Biochemist: A methionine sits in a loop between helices at the site on our target, a transcription factor zinc-finger domain-containing protein from Verrucomicrobiaceae. The target sequence is MKVHNNYCPVCGYDKLAEPPRNRTGGASMEICACCGFQFGVTDDDKGISYDDFRQQWITDGMPWTSTAKKAPKGWNPQTQLGSLALRATLSRVKGRPPRMMLGTPQIA

The starting 67-residue minibinder is MSLQEKVIEGKKIVKKKNPSAFIILVYFFPNENLSEKRAKALLKVMKNFIPKEMEEFAKKHGLEDYL

Folding the sequences together gives this model.
């Protein structure tokens, strides 16, 4: 599903310069300023999944990682992650989310 | 009480004290396939959200080494 491709799928940062992958699956090689995941390197070369990297980033206290680019004014990593989870839930119309955020009946 | 059950109880405390963090835990840290390493990481994540409550929880359940 195509909604907004400049989101980091790891941490939810929404101002990537490029989508993580182009239409043919080629990696951007961008380093997310927030969590530090590098698309094409951390995943393809090092074999670390988005989920595993996210768990480590959250365990580390959800730091803003880049020294070259400052966090946006008002940046809140908990809110950012919550938005990522909500977007993922909405894009999985037939999925069974852990909570019924939209009040929609579940299939089973 | 198993480690998985203790993690589930910890999530309930997060739900009460920090509901928005609970959403993150439920979605990104599901209860399935919970290894000891993953449970340890999850307890640290919960401590980052509600440190006092998780320190007390850890003392009650013998989990200090995981924090």
């Amino acid at each position: 599903m195509k909604v907004h491709n400049n989101y980091c799928p790891v941490c939810g940062y929404d101002k990537l310069a490029e989508p993580p992958r182009n239409r043919t699956g080629g990696a951007s090689m961008e380093i997310c300023a927030c969590c530090g995941f590098q698309f094409g390197v951390t995943d393809d070369d090092k074999g670390i999944s988005y989920d595993d990297f996210r768990q480590q980033w959250i365990t580390d206290g959800m730091p803003w990682t880049s020294t070259a680019k400052k966090a946006p004014k008002g940046w809140n990593p908990q809110t950012q992650l919550g938005s990522l989870a909500l977007r993922a839930t909405l894009s999985r119309v037939k999925g069974r989310p852990p909570r019924m955020m939209l009040g929609t009946p579940q299939i089973a | 009480m198993s480690l998985q059950e203790k993690v589930i109880e910890g999530k309930k405390i997060v739900k009460k004290k920090n509901p928005s963090a609970f959403i993150i835990l439920v979605y990104f840290f599901p209860n399935e396939n919970l290894s000891e390493k993953r449970a340890k990481a999850l307890l640290k994540v919960m401590k980052n959200f509600i440190p006092k409550e998780m320190e007390e929880f850890a003392k009650k359940h013998g989990l200090e080494d995981y924090l």

Structural biologist: That design has no reliable placement on the target. Every structure and binding change we discuss is computed, with no measurement to confirm it.

Biochemist: Does I24->N/F29->K damage the interface?

Structural biologist: Yes, predicted binding suffers. Binder helix 2 and the following loop each lose a hydrophobic side chain, which may remove useful packing surface. Neither design docks convincingly, so contacts cannot explain it. The starting design remains the current lead.

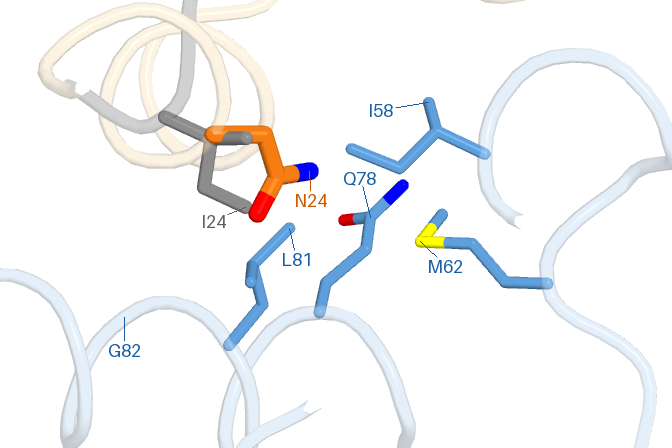
I24->N near target I58, M62, Q78, L81 and G82, with the old side chain gray, the new one orange and target residues blue. Only one of the repeated predictions is pictured each time, with dashes for its possible hydrogen bonds; the text counts only contacts that most of the models share.

Biochemist: Does N31->D give better affinity than the current lead has?

Structural biologist: No, predicted affinity is about equal. The new carboxylate sits in a binder loop and finds no lasting partner on the target. We keep N31.

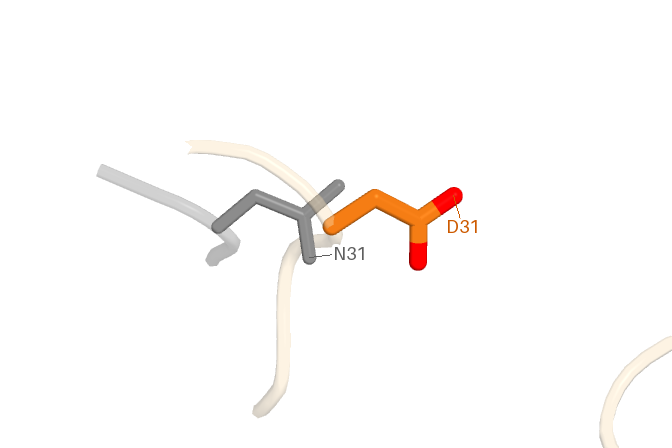
N31->D, with no target residue close enough to draw.

Biochemist: True or false: A41->K favors binding.

Structural biologist: True, as modelled. The current lead has no settled pose, whereas the variant's lysine, on helix 3, grazes target Q55 and T59. A long, flexible amine may suit that polar surface, though such light contact is a thin explanation. This becomes the current lead.

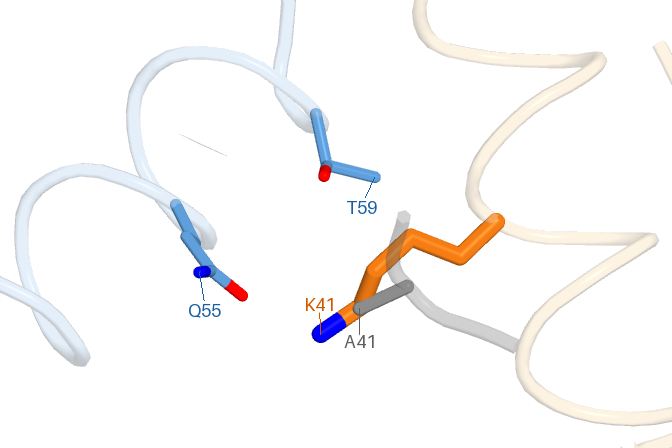
A41->K beside target Q55 and T59.

Biochemist: Does S20->L/F22->Y do anything to binding?

Structural biologist: Yes, it is predicted to strengthen it. On helix 2, S20 makes no steady contact, but leucine rests against target G82, where the lack of a side chain leaves room. Position 22 stays off the interface. Binder I24 also reaches G82, and binder R38 gains a hydrogen bond to target Q55. Leucine is a plausible contributor, but the substitutions are not separated, and both carry forward.

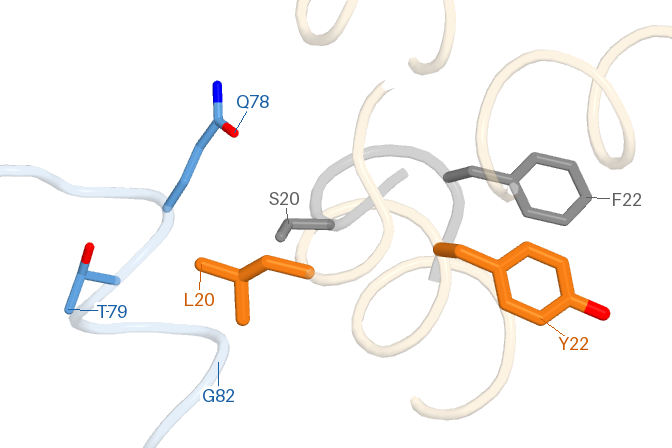
S20->L/F22->Y with target Q78, T79 and G82.

Biochemist: Quick check on V45->A: gain, loss, or wash?

Structural biologist: A predicted gain. Valine on helix 3 packs against target I58 and T59, while alanine only brushes them. The G82 contacts of binder L20 and I24 disappear, as does the R38 hydrogen bond. Those losses hardly explain an improvement, but alanine favors helices and may let this one sit more comfortably. We keep A45.

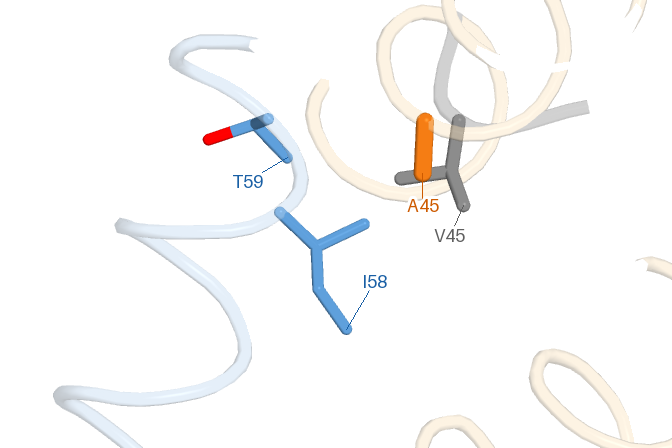
V45->A facing target I58 and T59.

Biochemist: Would I24->T/F28->E harm the interface?

Structural biologist: Yes, predicted binding suffers badly. In the current lead, I24 lies against target Q78 and L81. F28, also on helix 2, nestles among target R54, L81, L84 and A85, with a backbone hydrogen bond to Q55. The variant has no reliable pose. Burying a carboxylate among leucines is probably costly, although threonine's smaller, more polar surface may share the blame. Both are dropped.

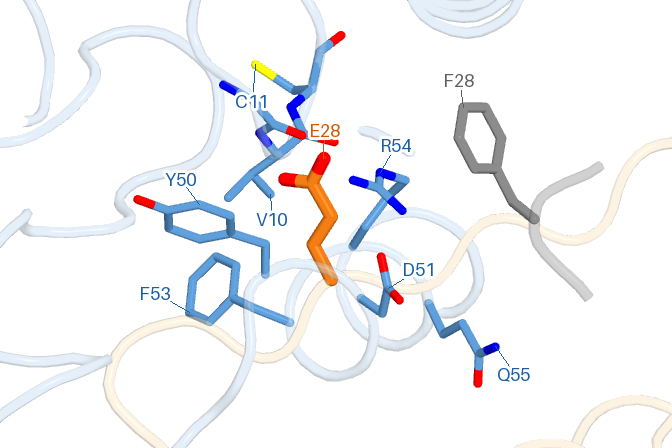
F28->E laid onto the earlier pose, with target P9, V10, C11, Y50, D51, F53, R54 and Q55.

Biochemist: Does F49->Y improve affinity?

Structural biologist: No, predicted affinity is far poorer. F49 on helix 3 fits against target I58, M62 and Q78, and with tyrosine the binder no longer docks convincingly. The only addition is a hydroxyl, so I infer that this largely nonpolar spot lacks either room or a hydrogen-bonding partner for it. F49 stays.

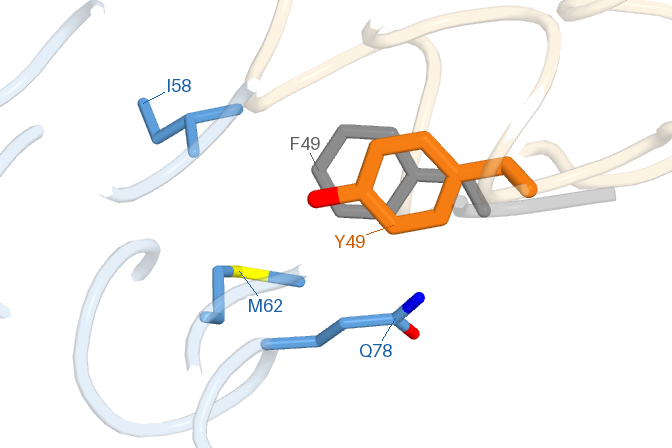
F49->Y with target I58, M62 and Q78.

Biochemist: True or false: Y27->L/F29->L would favor binding.

Structural biologist: False; it is expected to disfavor it. Y27 on helix 2 spans target A85 and A88, while leucine reaches only A85. In the loop, L29 retains the phenylalanine's contacts with target Q55 and I58, and binder R38 regains its hydrogen bond to Q55. Broad rings may cover this surface better, though I cannot assign the loss to either position. Both aromatics stay.

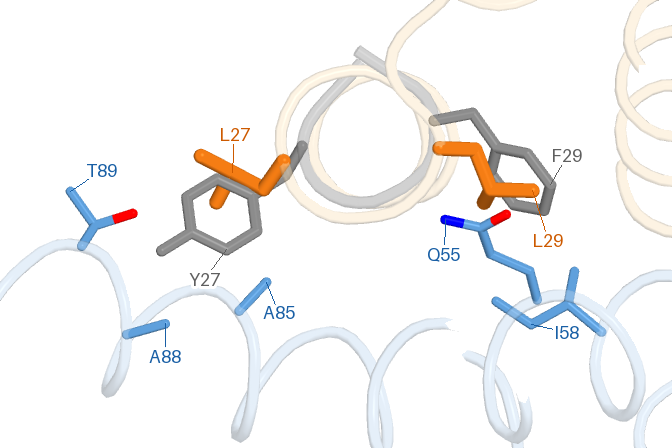
Y27->L/F29->L with target Q55, I58, A85, A88 and T89.

Biochemist: Does D65->E affect binding at all?

Structural biologist: Not really, it is computed to be neutral. The charge is unchanged, and neither side chain engages the target from this loop near the binder's C-terminus. We keep D65.

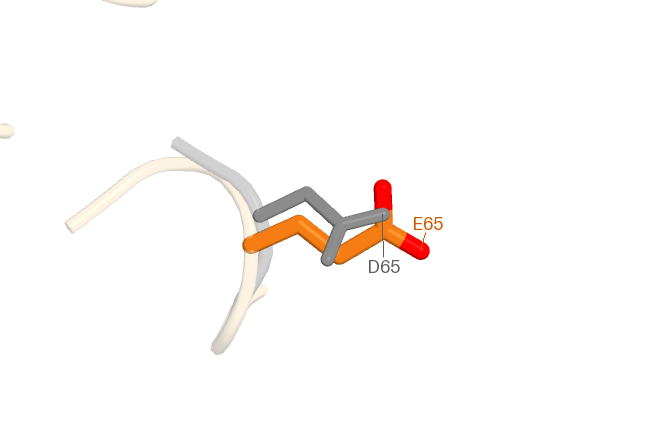
D65->E, with no target residue within drawing range.

Biochemist: And A21->H: gain, loss, or wash?

Structural biologist: A large predicted loss. A21 on helix 2 just grazes target Q78, and histidine leaves the binder without a dependable pose. A bulky, polar ring probably crowds that spot or disturbs the binder's own packing, so a light contact need not mean spare room. Alanine stays.

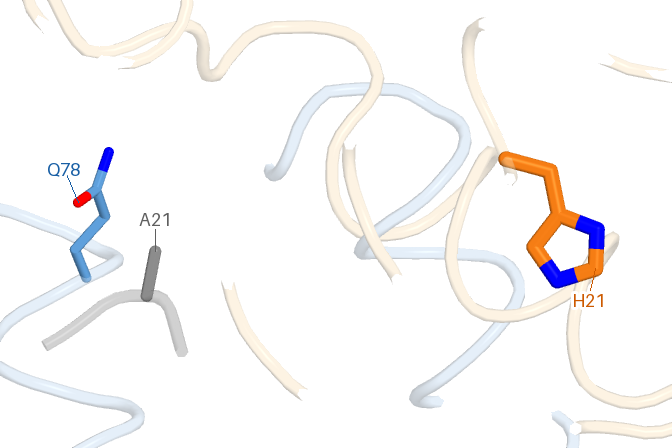
A21->H laid onto the earlier pose, beside target Q78.

Biochemist: Is K11->M damaging to the interface?

Structural biologist: No, it is predicted to benefit binding. Neither residue contacts the target steadily from helix 1, but binder I24 regains its packing against target G82. Any effect is presumably indirect, perhaps from the uncharged methionine steadying the binder's helices. This becomes the current lead.

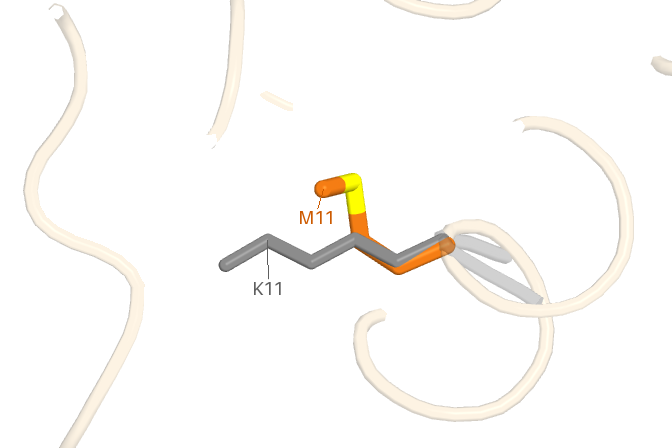
K11->M, with no target residue near enough to show.

Biochemist: Does K16->E give better affinity?

Structural biologist: No, modelled affinity is about the same. This helix 1 position has no stable target contact with either charge, which probably explains why reversal matters little. We keep K16.

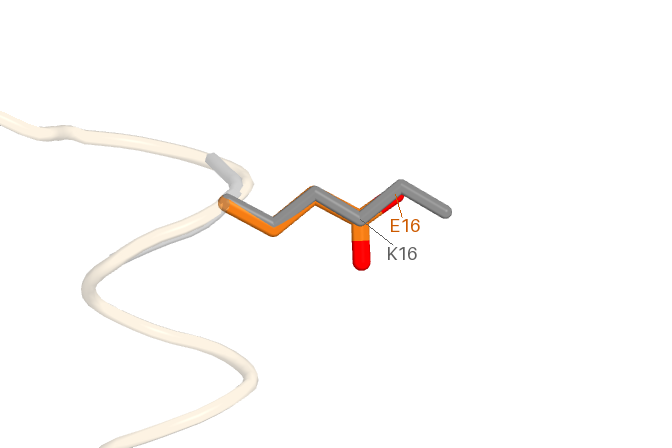
K16->E, with the old binder laid onto the new pose and no target residue close enough to draw.

Biochemist: True or false: I24->L/K41->R favors binding.

Structural biologist: False; the prediction is weaker binding. I24 packs against target Q78, L81 and G82, but leucine keeps only L81. K41 by now has a hydrogen bond to target Q56 and a backbone hydrogen bond to T59, whereas arginine merely skims D52, Q55, Q56 and T59. Binder F28 picks up target L81, and Y27 loses A88. Shape seems to matter even when hydrophobicity and charge are conserved, though either substitution could be responsible. Neither is kept.

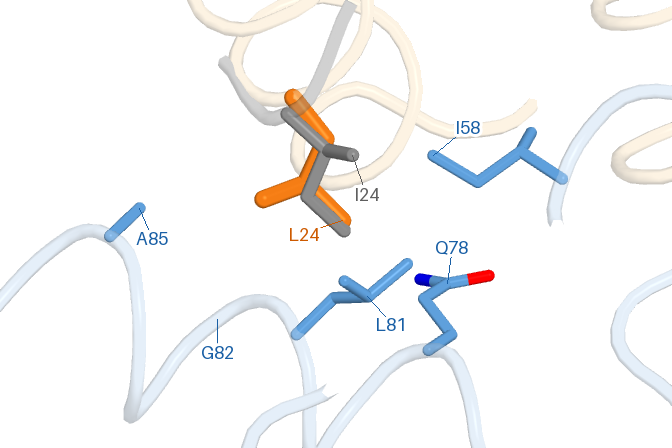
I24->L with target I58, Q78, L81, G82 and A85.

Biochemist: Now that the current lead carries M11, what does F49->Y do to binding?

Structural biologist: It greatly weakens predicted binding again. Phenylalanine packs against target I58, M62 and Q78, and the tyrosine variant has no trustworthy placement. The repeat supports the inference that the hydroxyl fits poorly here. F49 stays.

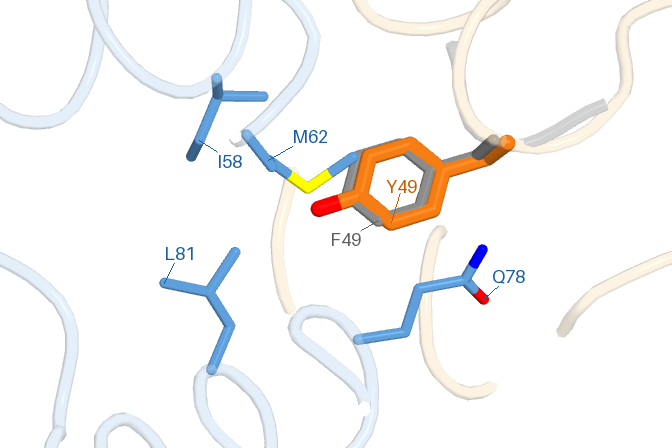
F49->Y laid onto the earlier pose, with target I58, M62, Q78 and L81.

Biochemist: K44->R: gain, loss, or wash?

Structural biologist: A predicted wash. Both side chains lean on target T59 from helix 3, although the pose shifts. Either long aliphatic stem can presumably supply that packing. We keep K44.

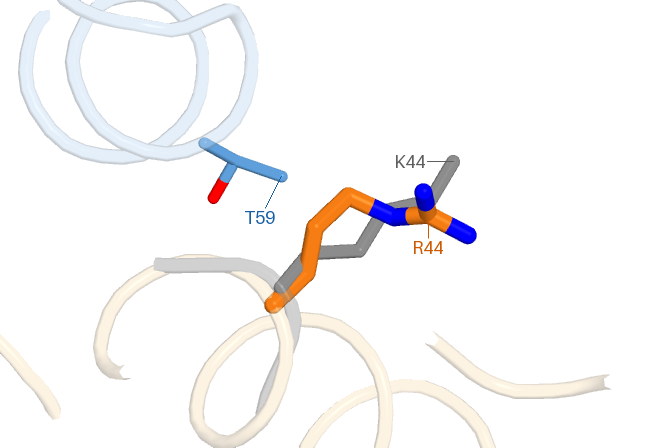
K44->R against target T59.

Biochemist: Does F29->W/K41->Q hurt the interface?

Structural biologist: Yes, binding is expected to suffer. Tryptophan meets target Q55 and I58 just as phenylalanine does, so the larger ring finds no new partner. Glutamine loses lysine's hydrogen bonds and only brushes target Q55, Q56 and T59. Binder R38 gains a salt bridge to target D52 and a hydrogen bond to Q55, apparently without compensating. The cause could lie at either position, and both substitutions are dropped.

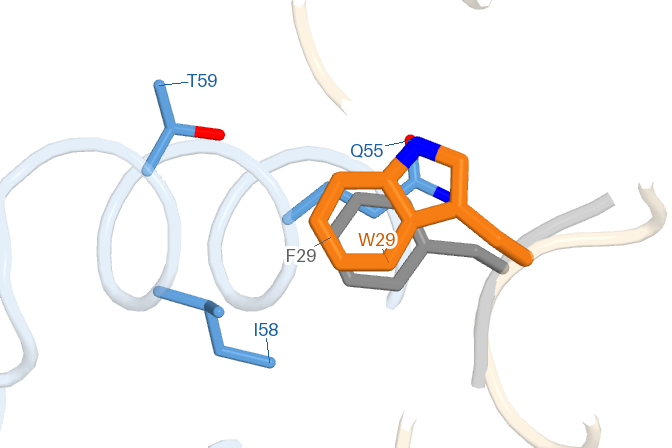
F29->W, with the old binder laid onto the new pose, near target Q55, I58 and T59.

Biochemist: Does Q4->P give better affinity than the current lead has?

Structural biologist: Yes, predicted affinity is better. Neither residue engages the target from the start of helix 1. Binder F29 gains packing against target T59, while K41 loses its hydrogen bond to Q56. Proline often suits a helix's first turn and may stiffen it, but the contacts do not settle the cause. We keep P4.

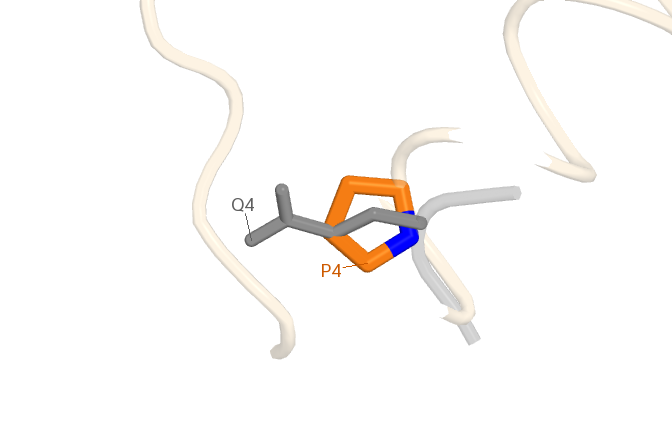
Q4->P, with no target residue close enough to draw.

Biochemist: Which design comes out best overall?

Structural biologist: The one carrying Q4->P/K11->M/S20->L/F22->Y/A41->K/V45->A, with a confidently modelled interface and far better predicted binding than the start. Its sequence is MSLPEKVIEGMKIVKKKNPLAYIILVYFFPNENLSEKRAKKLLKAMKNFIPKEMEEFAKKHGLEDYL

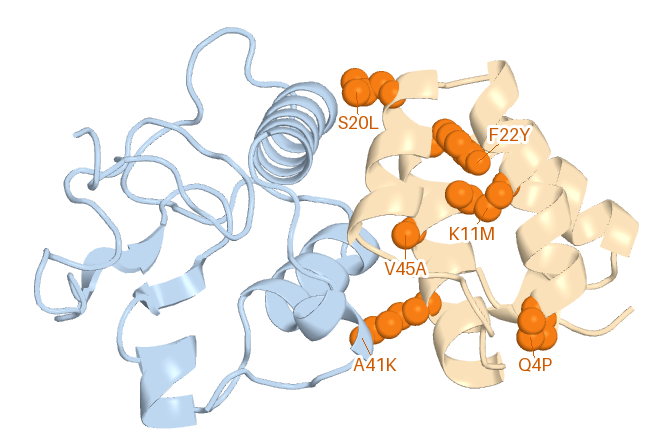
The final complex, with the target pale blue, the binder pale orange and side chains that differ from the start as orange spheres.

Biochemist: So what does this target want from a binder?

Structural biologist: The predictions favor well-fitted hydrophobic side chains. Binder F49 supplies a plain aromatic ring for target I58, M62 and Q78. Along helix 2, aliphatic L20 meets Q78 and T79, and branched I24 meets Q78, L81 and G82. Aromatics continue the surface: Y27 covers target A85 and A88, F28 lies against R54, L84 and A85 with a backbone hydrogen bond to Q55, and F29 covers Q55, I58 and T59.

Polar residues complete the interface. Binder N18 hydrogen-bonds to target Q78, and the N48 amide bonds to the backbone of I58 and T59 while resting on G61, though neither is varied here. Position 44 accepts lysine or arginine against T59.

The predictions also favor alanine at binder 21 and 45, lysine at 41 and, away from the interface, P4 and M11. They argue most clearly against a hydroxyl on the ring at 49 and histidine at 21. Polar or charged replacements at 24, 28 and 29, and reshaped side chains at 24, 27, 29 and 41, also look best avoided, although that evidence comes only from paired substitutions.